Engineer: The target is a YlxR domain-containing protein from Spiroplasma: MVNKQIILRKDVASNKMYPKQEMIRIVKNNEGQIFIDLSKKANGRGAYLKPDPQAVEKIKKTRALERCLKVKITPEIYDLILKEINDNWD

The starting binder is a nanobody, numbered sequentially along its chain: QVKLEESGGGSVQAGGSLRLSCAASGHFSSDPRMGWFRQVPGKEREGVARIKLDVGLKWYADSVRDRFTISQDNAKNTVYLQMNSLKLEDTAIYYCTLKQRDPYDPSKFISVWGQGTQVTVSS

A model of the two together, with the target as the first chain:
């Protein structure tokens, strides 16, 4: 049995490469719905984000998530991401 | 009700290694997340590493990434923190934590904290 290699993906907040297992995936599916895909198996266009406390502020300033998903990201979606990051520590 | 049983702390010279363990007894509710915070007396506690047990998502503080590794043993409801290349600044009390949805109100999370384990790194 071949062990799974560490798969790296670009963190849209920092543009640095990190293991996929250390990031959350934000997906836009074929119906245009945007959600957090923790399983990393949902169909659609995805972006990876390292869930650091300041990640949401960084991607708001750079609009990196909007560019990656090719869609406007509403404040409600940013709040959902922020809640997921904060719920891990609080 | 889940209880946390911590082990693995102690003293080590700089550059050395320690492995912390945290076993959860009882039944998890949904979305269980385990990990460690650490605290030096007189300073704010800081997150070290965490793992979402159901999907294996891992997080590390920048100060420990590439030196510490969090892992899980699903069969034993246990997480491990392998701490390599230890530095003097890693000296702290390390607290295992569990955060999961409240089984009586799943819209809310509840947290359980261990008693803490001293890690001392000396030159």
């Amino acid at each position: 049995m071949v062990n799974k290699q560490i798969i790296l993906r670009k963190d849209v907040a920092s543009n640095k490469m990190y293991p996929k297992q250390e990031m959350i995936r934000i997906v836009k599916n074929n119906e245009g719905q945007i959600f957090i895909d923790l399983s990393k198996k949902a169909n659609g266009r995805g972006a990876y984000l390292k869930p650091d406390p300041q990640a949401v502020e960084k991607i708001k300033k750079t609009r990196a998530l909007e560019r990656c998903l090719k869609v406007k990201i509403t404040p409600e979606i940013y709040d959902l991401i922020l809640k997921e990051i904060n719920d891990n520590w609080d | 009700q889940v209880k946390l049983e911590e082990s693995g702390g102690g003293s080590v010279q700089a550059g050395g290694s320690l492995r912390l363990s945290c076993a959860a007894s009882g039944h998890f509710s949904s979305d269980p997340r385990m990990g460690w915070f650490r605290q030096v007396p007189g300073k704010e506690r800081e997150g070290v590493a965490r793992i979402k047990l159901d999907v294996g998502l891992k997080w590390y503080a920048d100060s420990v990434r590439d030196r510490f590794t969090i892992s899980q043993d699903n069969a034993k409801n246990t997480v491990y923190l392998q701490m390599n290349s230890l530095k003097l600044e890693d000296t702290a009390i390390y607290y295992c934590t569990l955060k999961q949805r409240d089984p009586y109100d799943p819209s809310k999370f509840i947290s359980v904290w261990g008693q803490g384990t001293q890690v001392t790194v000396s030159s």

How does it sit?

Analyst: All structures and binding effects here are computed, not measured. The binder's Arg33, Lys52, Lys99 and Phe109 meet the target's acidic end, from Glu84 to Asp90, while its Phe37, Arg50 and Trp59 rest against target Trp89. Binder Leu57, Lys58, Tyr60 and Arg65 cover a second patch around target Gln21 and Glu22.

Engineer: What does G56K in CDR2 do?

Analyst: The ranking holds about level, so the start remains our baseline. Glycine and lysine both only graze target Gln21, though binder Arg50 gains a hydrogen bond to target Asn88's backbone.

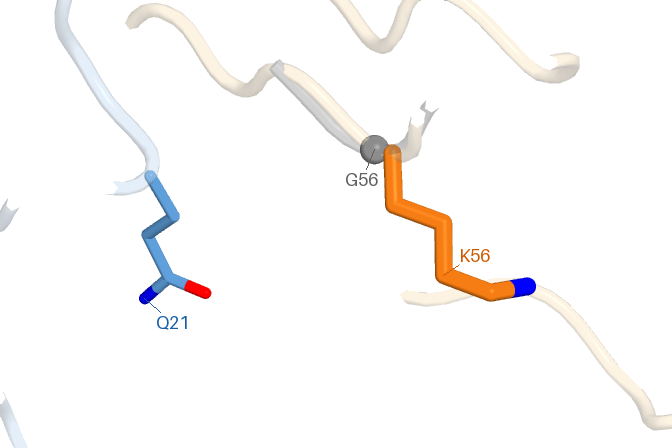
G56K beside target Gln21, with the old residue gray, the new one orange and the target blue. The close-ups each come from a single predicted structure, whose polar contacts are dashed; a bond that most other predictions lack is treated as absent in the text.

Engineer: And G56N with W59K, in the same loop?

Analyst: The pair ranks lower and is dropped. Trp59 lies against target Trp89 and hydrogen-bonds to target Asp52, whereas the variant cannot be placed reliably. Losing the ring is a plausible cause, but neither swap is isolated.

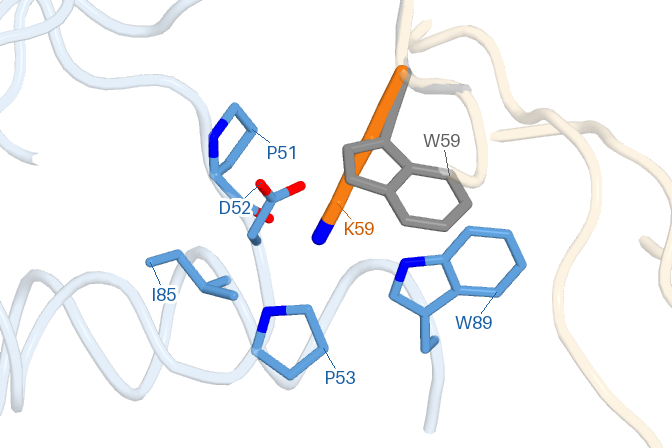
W59K laid onto the earlier pose, with target Pro51, Asp52 and Trp89.

Engineer: What about R33Q in CDR1?

Analyst: It is expected to hurt, so Arg33 stays. Arginine touches target Asp87 and Asn88 and bonds to the Asp87 backbone. Glutamine's placement is uncertain, but a neutral side chain may suit this acidic stretch less.

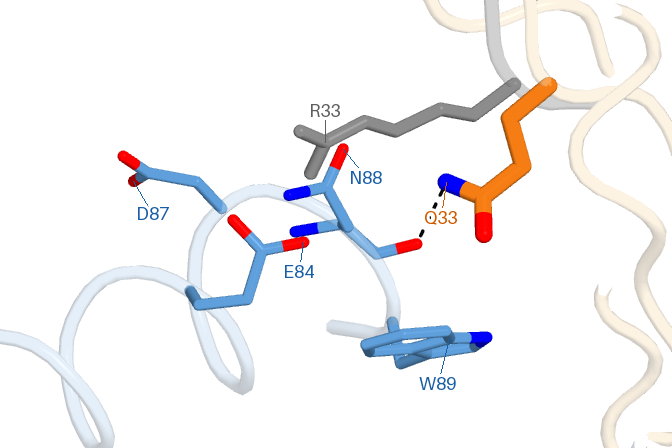
R33Q near target Glu84, Asp87 and Asn88.

Engineer: Suppose CDR2 takes L57H and K58H.

Analyst: Predicted affinity falls, and neither is kept. Leu57 nestles against target Glu22 and Met23, while Lys58 pairs backbones with target Gln21. No dependable pose emerges, so either histidine could be responsible.

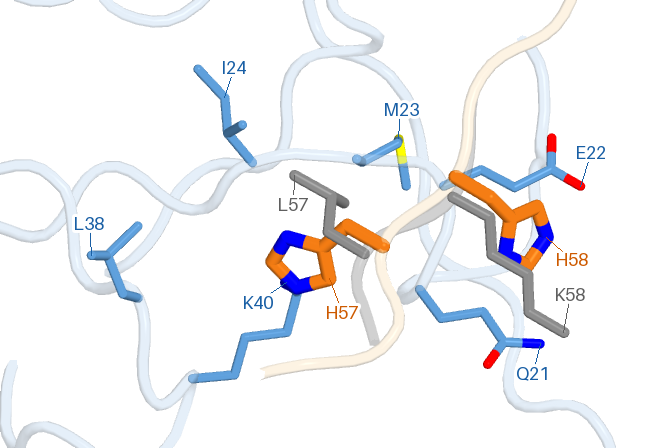
L57H and K58H with target Gln21, Glu22 and Met23.

Engineer: How does K52S in CDR2 fare?

Analyst: It ranks lower, leaving the baseline unchanged. Lys52 forms a salt bridge with target Glu84 and leans on target Asn88. Serine presumably lacks the reach and charge for this, though its pose is unresolved.

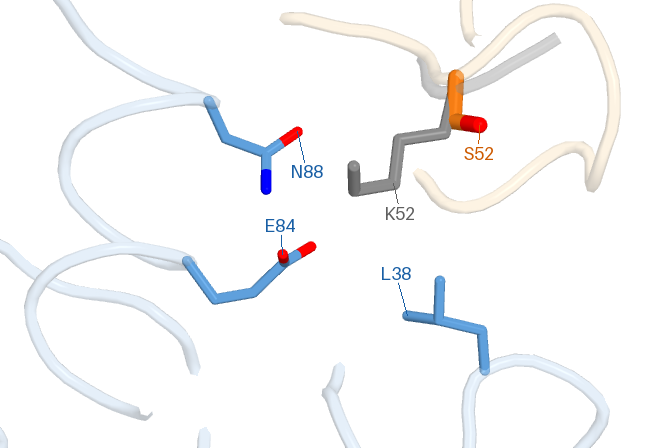
K52S near target Leu38, Glu84 and Asn88.

Engineer: And F109S in CDR3?

Analyst: Predicted affinity is essentially unchanged, and Phe109 stays. The ring rests on target Asp87, which serine hardly reaches, suggesting that contact adds little. Binder Arg50 again picks up target Asn88's backbone.

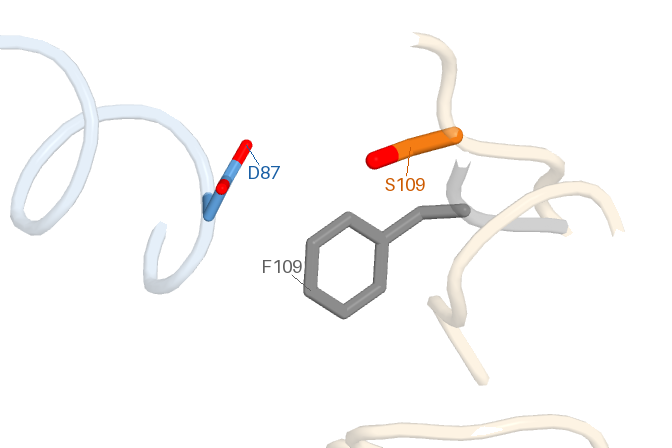
F109S beside target Asp87.

Engineer: What comes of K99R, also in CDR3?

Analyst: It ranks higher and becomes the baseline. Lysine touches target Asp90 and bonds to its backbone. Arginine makes a salt bridge with Asp90, lies against it and target Trp89, and bonds to the backbones of target Asp87 and Trp89. Its broad guanidinium group probably helps by serving several oxygens at once. Binder Arg50 also gains its backbone bond, while binder Lys52 loses its salt bridge.

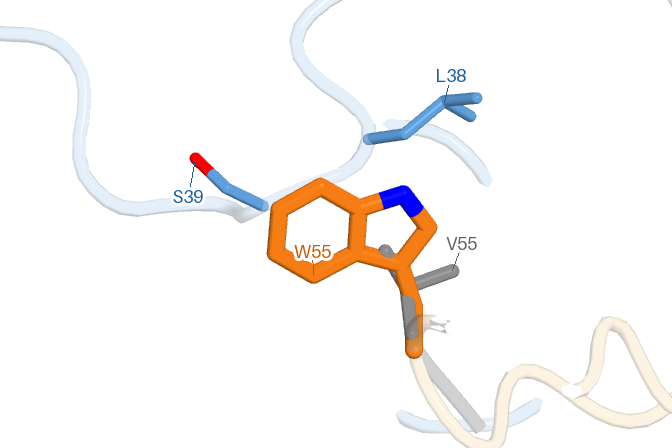
K99R with target Asp87, Trp89 and Asp90.

Engineer: From there, what does R33K in CDR1 do?

Analyst: Predicted affinity falls, so this step is discarded. In this baseline, Arg33 has a salt bridge to target Glu84 and hydrogen bonds to that residue's backbone and to target Asn88. Lysine merely touches Asn88, so charge alone seems insufficient here. Binder Lys52 regains its bridge, but Trp59 loses its bond to target Asp52.

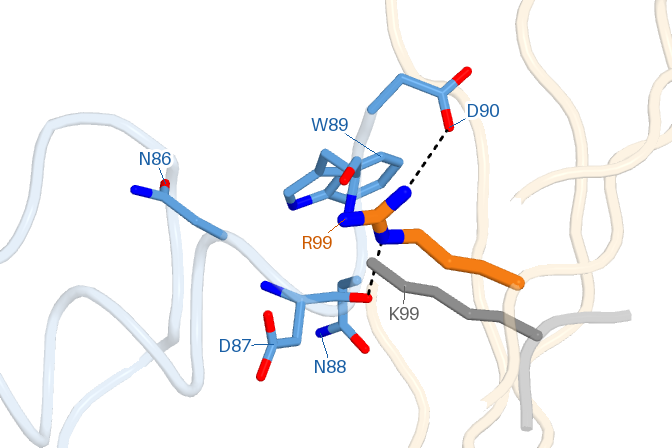
K99R with target Asn86, Asp87, Asn88, Trp89 and Asp90.

Engineer: And S111P in CDR3?

Analyst: That is expected to hurt and is not adopted. Ser111 hydrogen-bonds to target Asp90, whereas proline has no donor and makes no lasting contact. Binder Arg99 also loses its Asp90 bridge and its bond to target Trp89, perhaps because proline reshapes the loop, although binder Lys52 recovers its bridge.

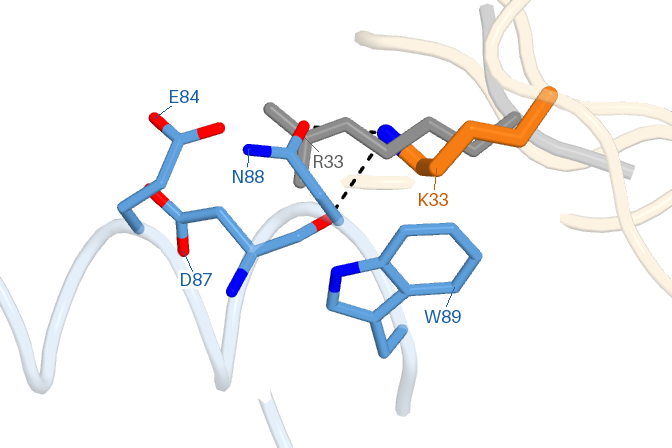
R33K near target Glu84, Asp87 and Asn88.



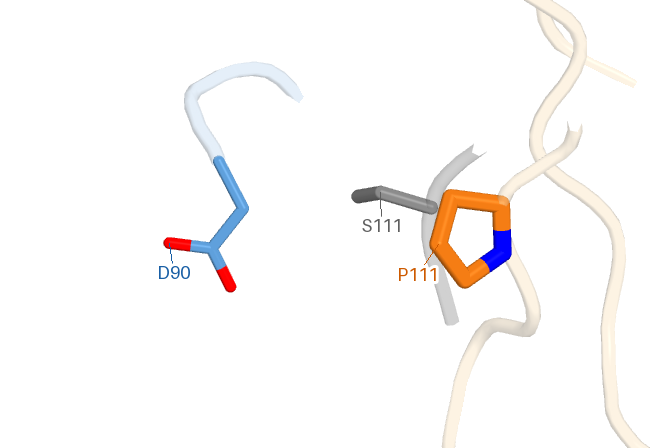
S111P beside target Asp90.

Engineer: What about R99S in that loop?

Analyst: It ranks lower, so arginine stays. The variant has no trustworthy pose, but serine is probably too short to replace the network with target Asp87, Trp89 and Asp90.

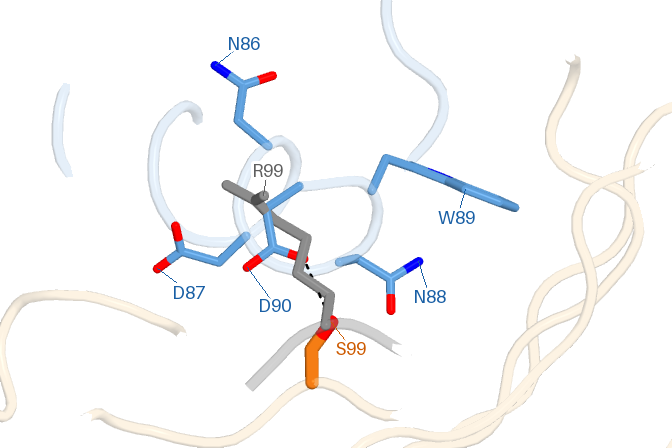
R99S with target Asp87, Trp89 and Asp90.

Engineer: Back in CDR2, how does W59L do?

Analyst: Predicted affinity falls sharply, and the swap is rejected. Trp59 presses on target Pro51 and Trp89 and bonds to target Asp52. Leucine yields no reliable placement, suggesting that a smaller hydrophobic group cannot stand in for the flat indole.

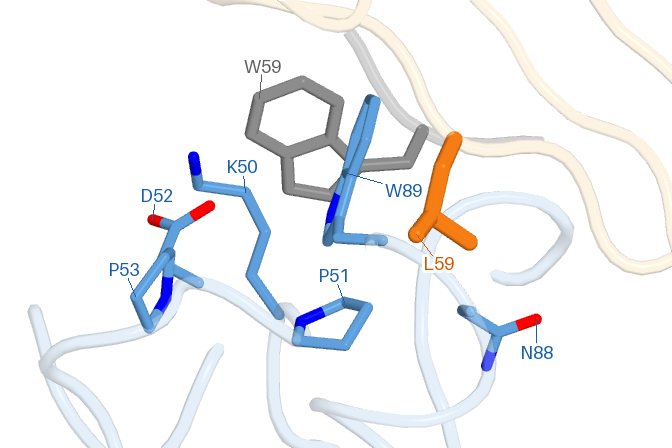
W59L among target Pro51, Asp52 and Trp89.

Engineer: And K58L next door?

Analyst: It is expected to help and joins the baseline. The backbone bond to target Gln21 persists, and leucine now also rests against that residue. The added packing is the likely benefit.

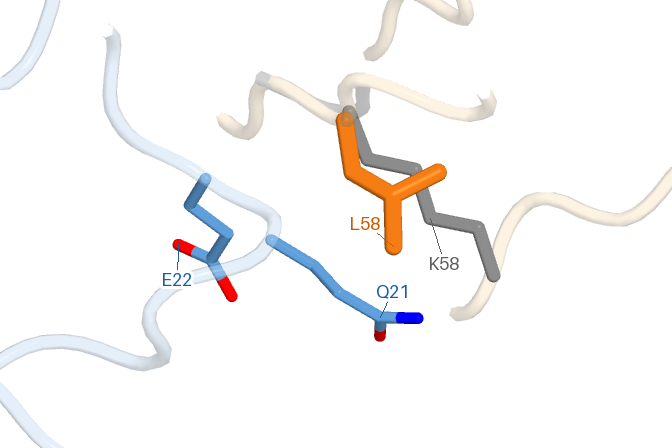
K58L beside target Gln21 and Glu22.

Engineer: What if L58E and W59Y come together?

Analyst: They rank lower, and both are set aside. Glu58 keeps the contacts with target Gln21 but brings negative charge near target Glu22. Tyr59 still meets target Pro51 and Trp89, yet bonds to target Glu84 instead of Asp52. Binder Arg99 loses hold of Trp89, and binder Arg33 loses its bond to target Asn88. Either swap could be at fault.

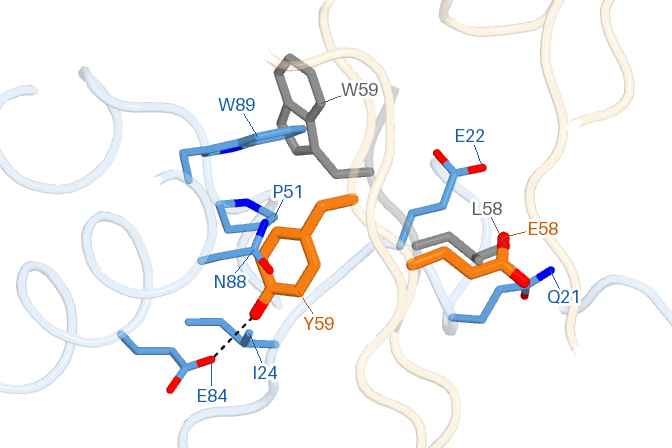
W59Y and L58E with target Gln21, Glu22, Glu84 and Trp89.

Engineer: How about R33K in CDR1 with F109R in CDR3?

Analyst: Predicted affinity rises greatly, making this the baseline. Where Phe109 only rests on target Asp87, Arg109 forms salt bridges with target Asp87 and Asp90. Lys33 gives up arginine's bridge to target Glu84 and bonds to the backbones of target Asp87, Asn88 and Asp90.

The pose shifts, too. Binder Arg101 pairs with Asp87 and binder Arg50 adds a bond to Asn88, while binder Phe37 leaves target Trp89 and binder Arg99 loses its backbone bonds. Since R33K alone ranks lower on an earlier baseline, Arg109 may drive the gain or the two may cooperate, but no step isolates F109R.

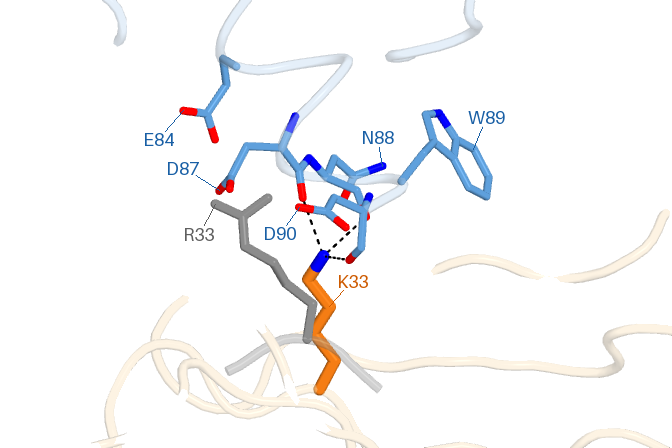
R33K with target Glu84, Asp87, Asn88 and Asp90.

Engineer: And R50K with L58W in CDR2?

Analyst: That ranks far lower, so the baseline stands. Arg50 bonds to both backbone and side chain of target Asn88, and Leu58 fits against target Gln21. Lysine may miss that double bond or tryptophan may crowd the site, but without a credible pose the cause stays open.

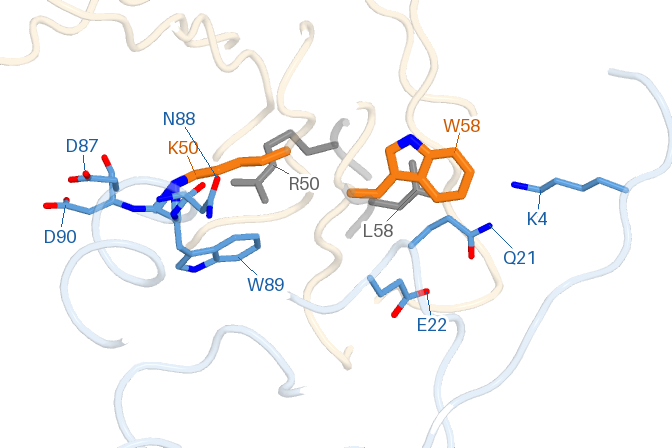
L58W and R50K near target Gln21, Glu22 and Asn88.

Engineer: What does L57Y in the same loop do?

Analyst: It is expected to hurt badly, and leucine stays. Leu57 sits against target Glu22 and Met23, while the tyrosine variant has no settled placement. A ring may fit poorly there, which would agree with the earlier histidine pair.

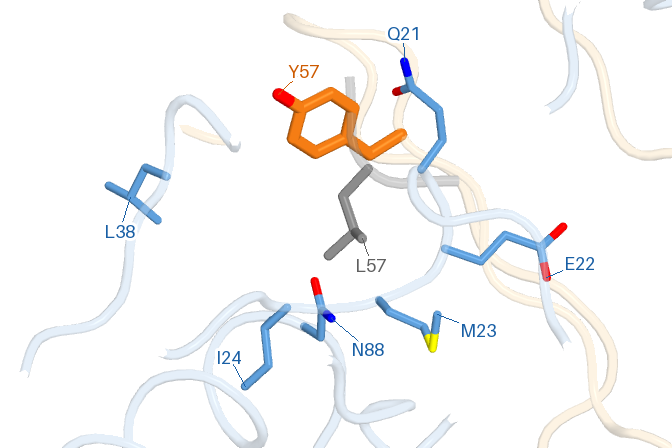
L57Y beside target Glu22 and Met23.

Engineer: Which design is best overall?

Analyst: The one carrying R33K, K58L, K99R and F109R ranks far higher than the start and has a confidently predicted interface: QVKLEESGGGSVQAGGSLRLSCAASGHFSSDPKMGWFRQVPGKEREGVARIKLDVGLLWYADSVRDRFTISQDNAKNTVYLQMNSLKLEDTAIYYCTLRQRDPYDPSKRISVWGQGTQVTVSS

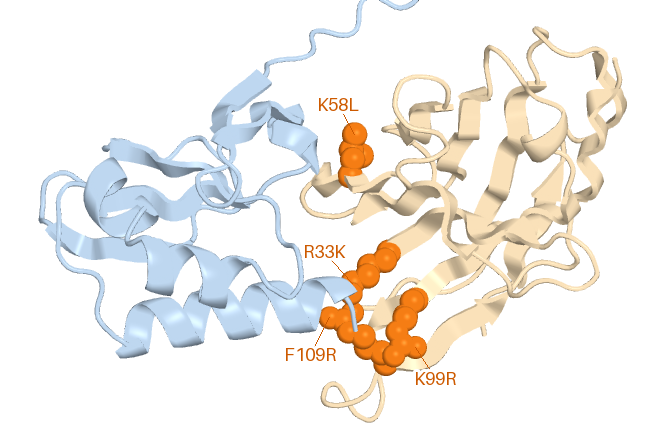
The final complex, with the target pale blue, the binder pale orange and the changed side chains as orange spheres.

Engineer: So what does this target want from a binder?

Analyst: The predictions favor long, positive hydrogen-bond donors facing its acidic end. On the binder, that means Arg99, Arg109 together with Lys33, and support from Arg50, Lys52 and Arg101. They also favor tryptophan at binder position 59 against target Trp89, and leucines at 57 and 58 against target Gln21 to Met23. They argue against serine at binder positions 52 or 99, glutamine at 33, leucine at 59, tyrosine at 57 and proline at 111. An acid at 58, close to target Glu22, also looks unfavorable, though that rests on a paired swap.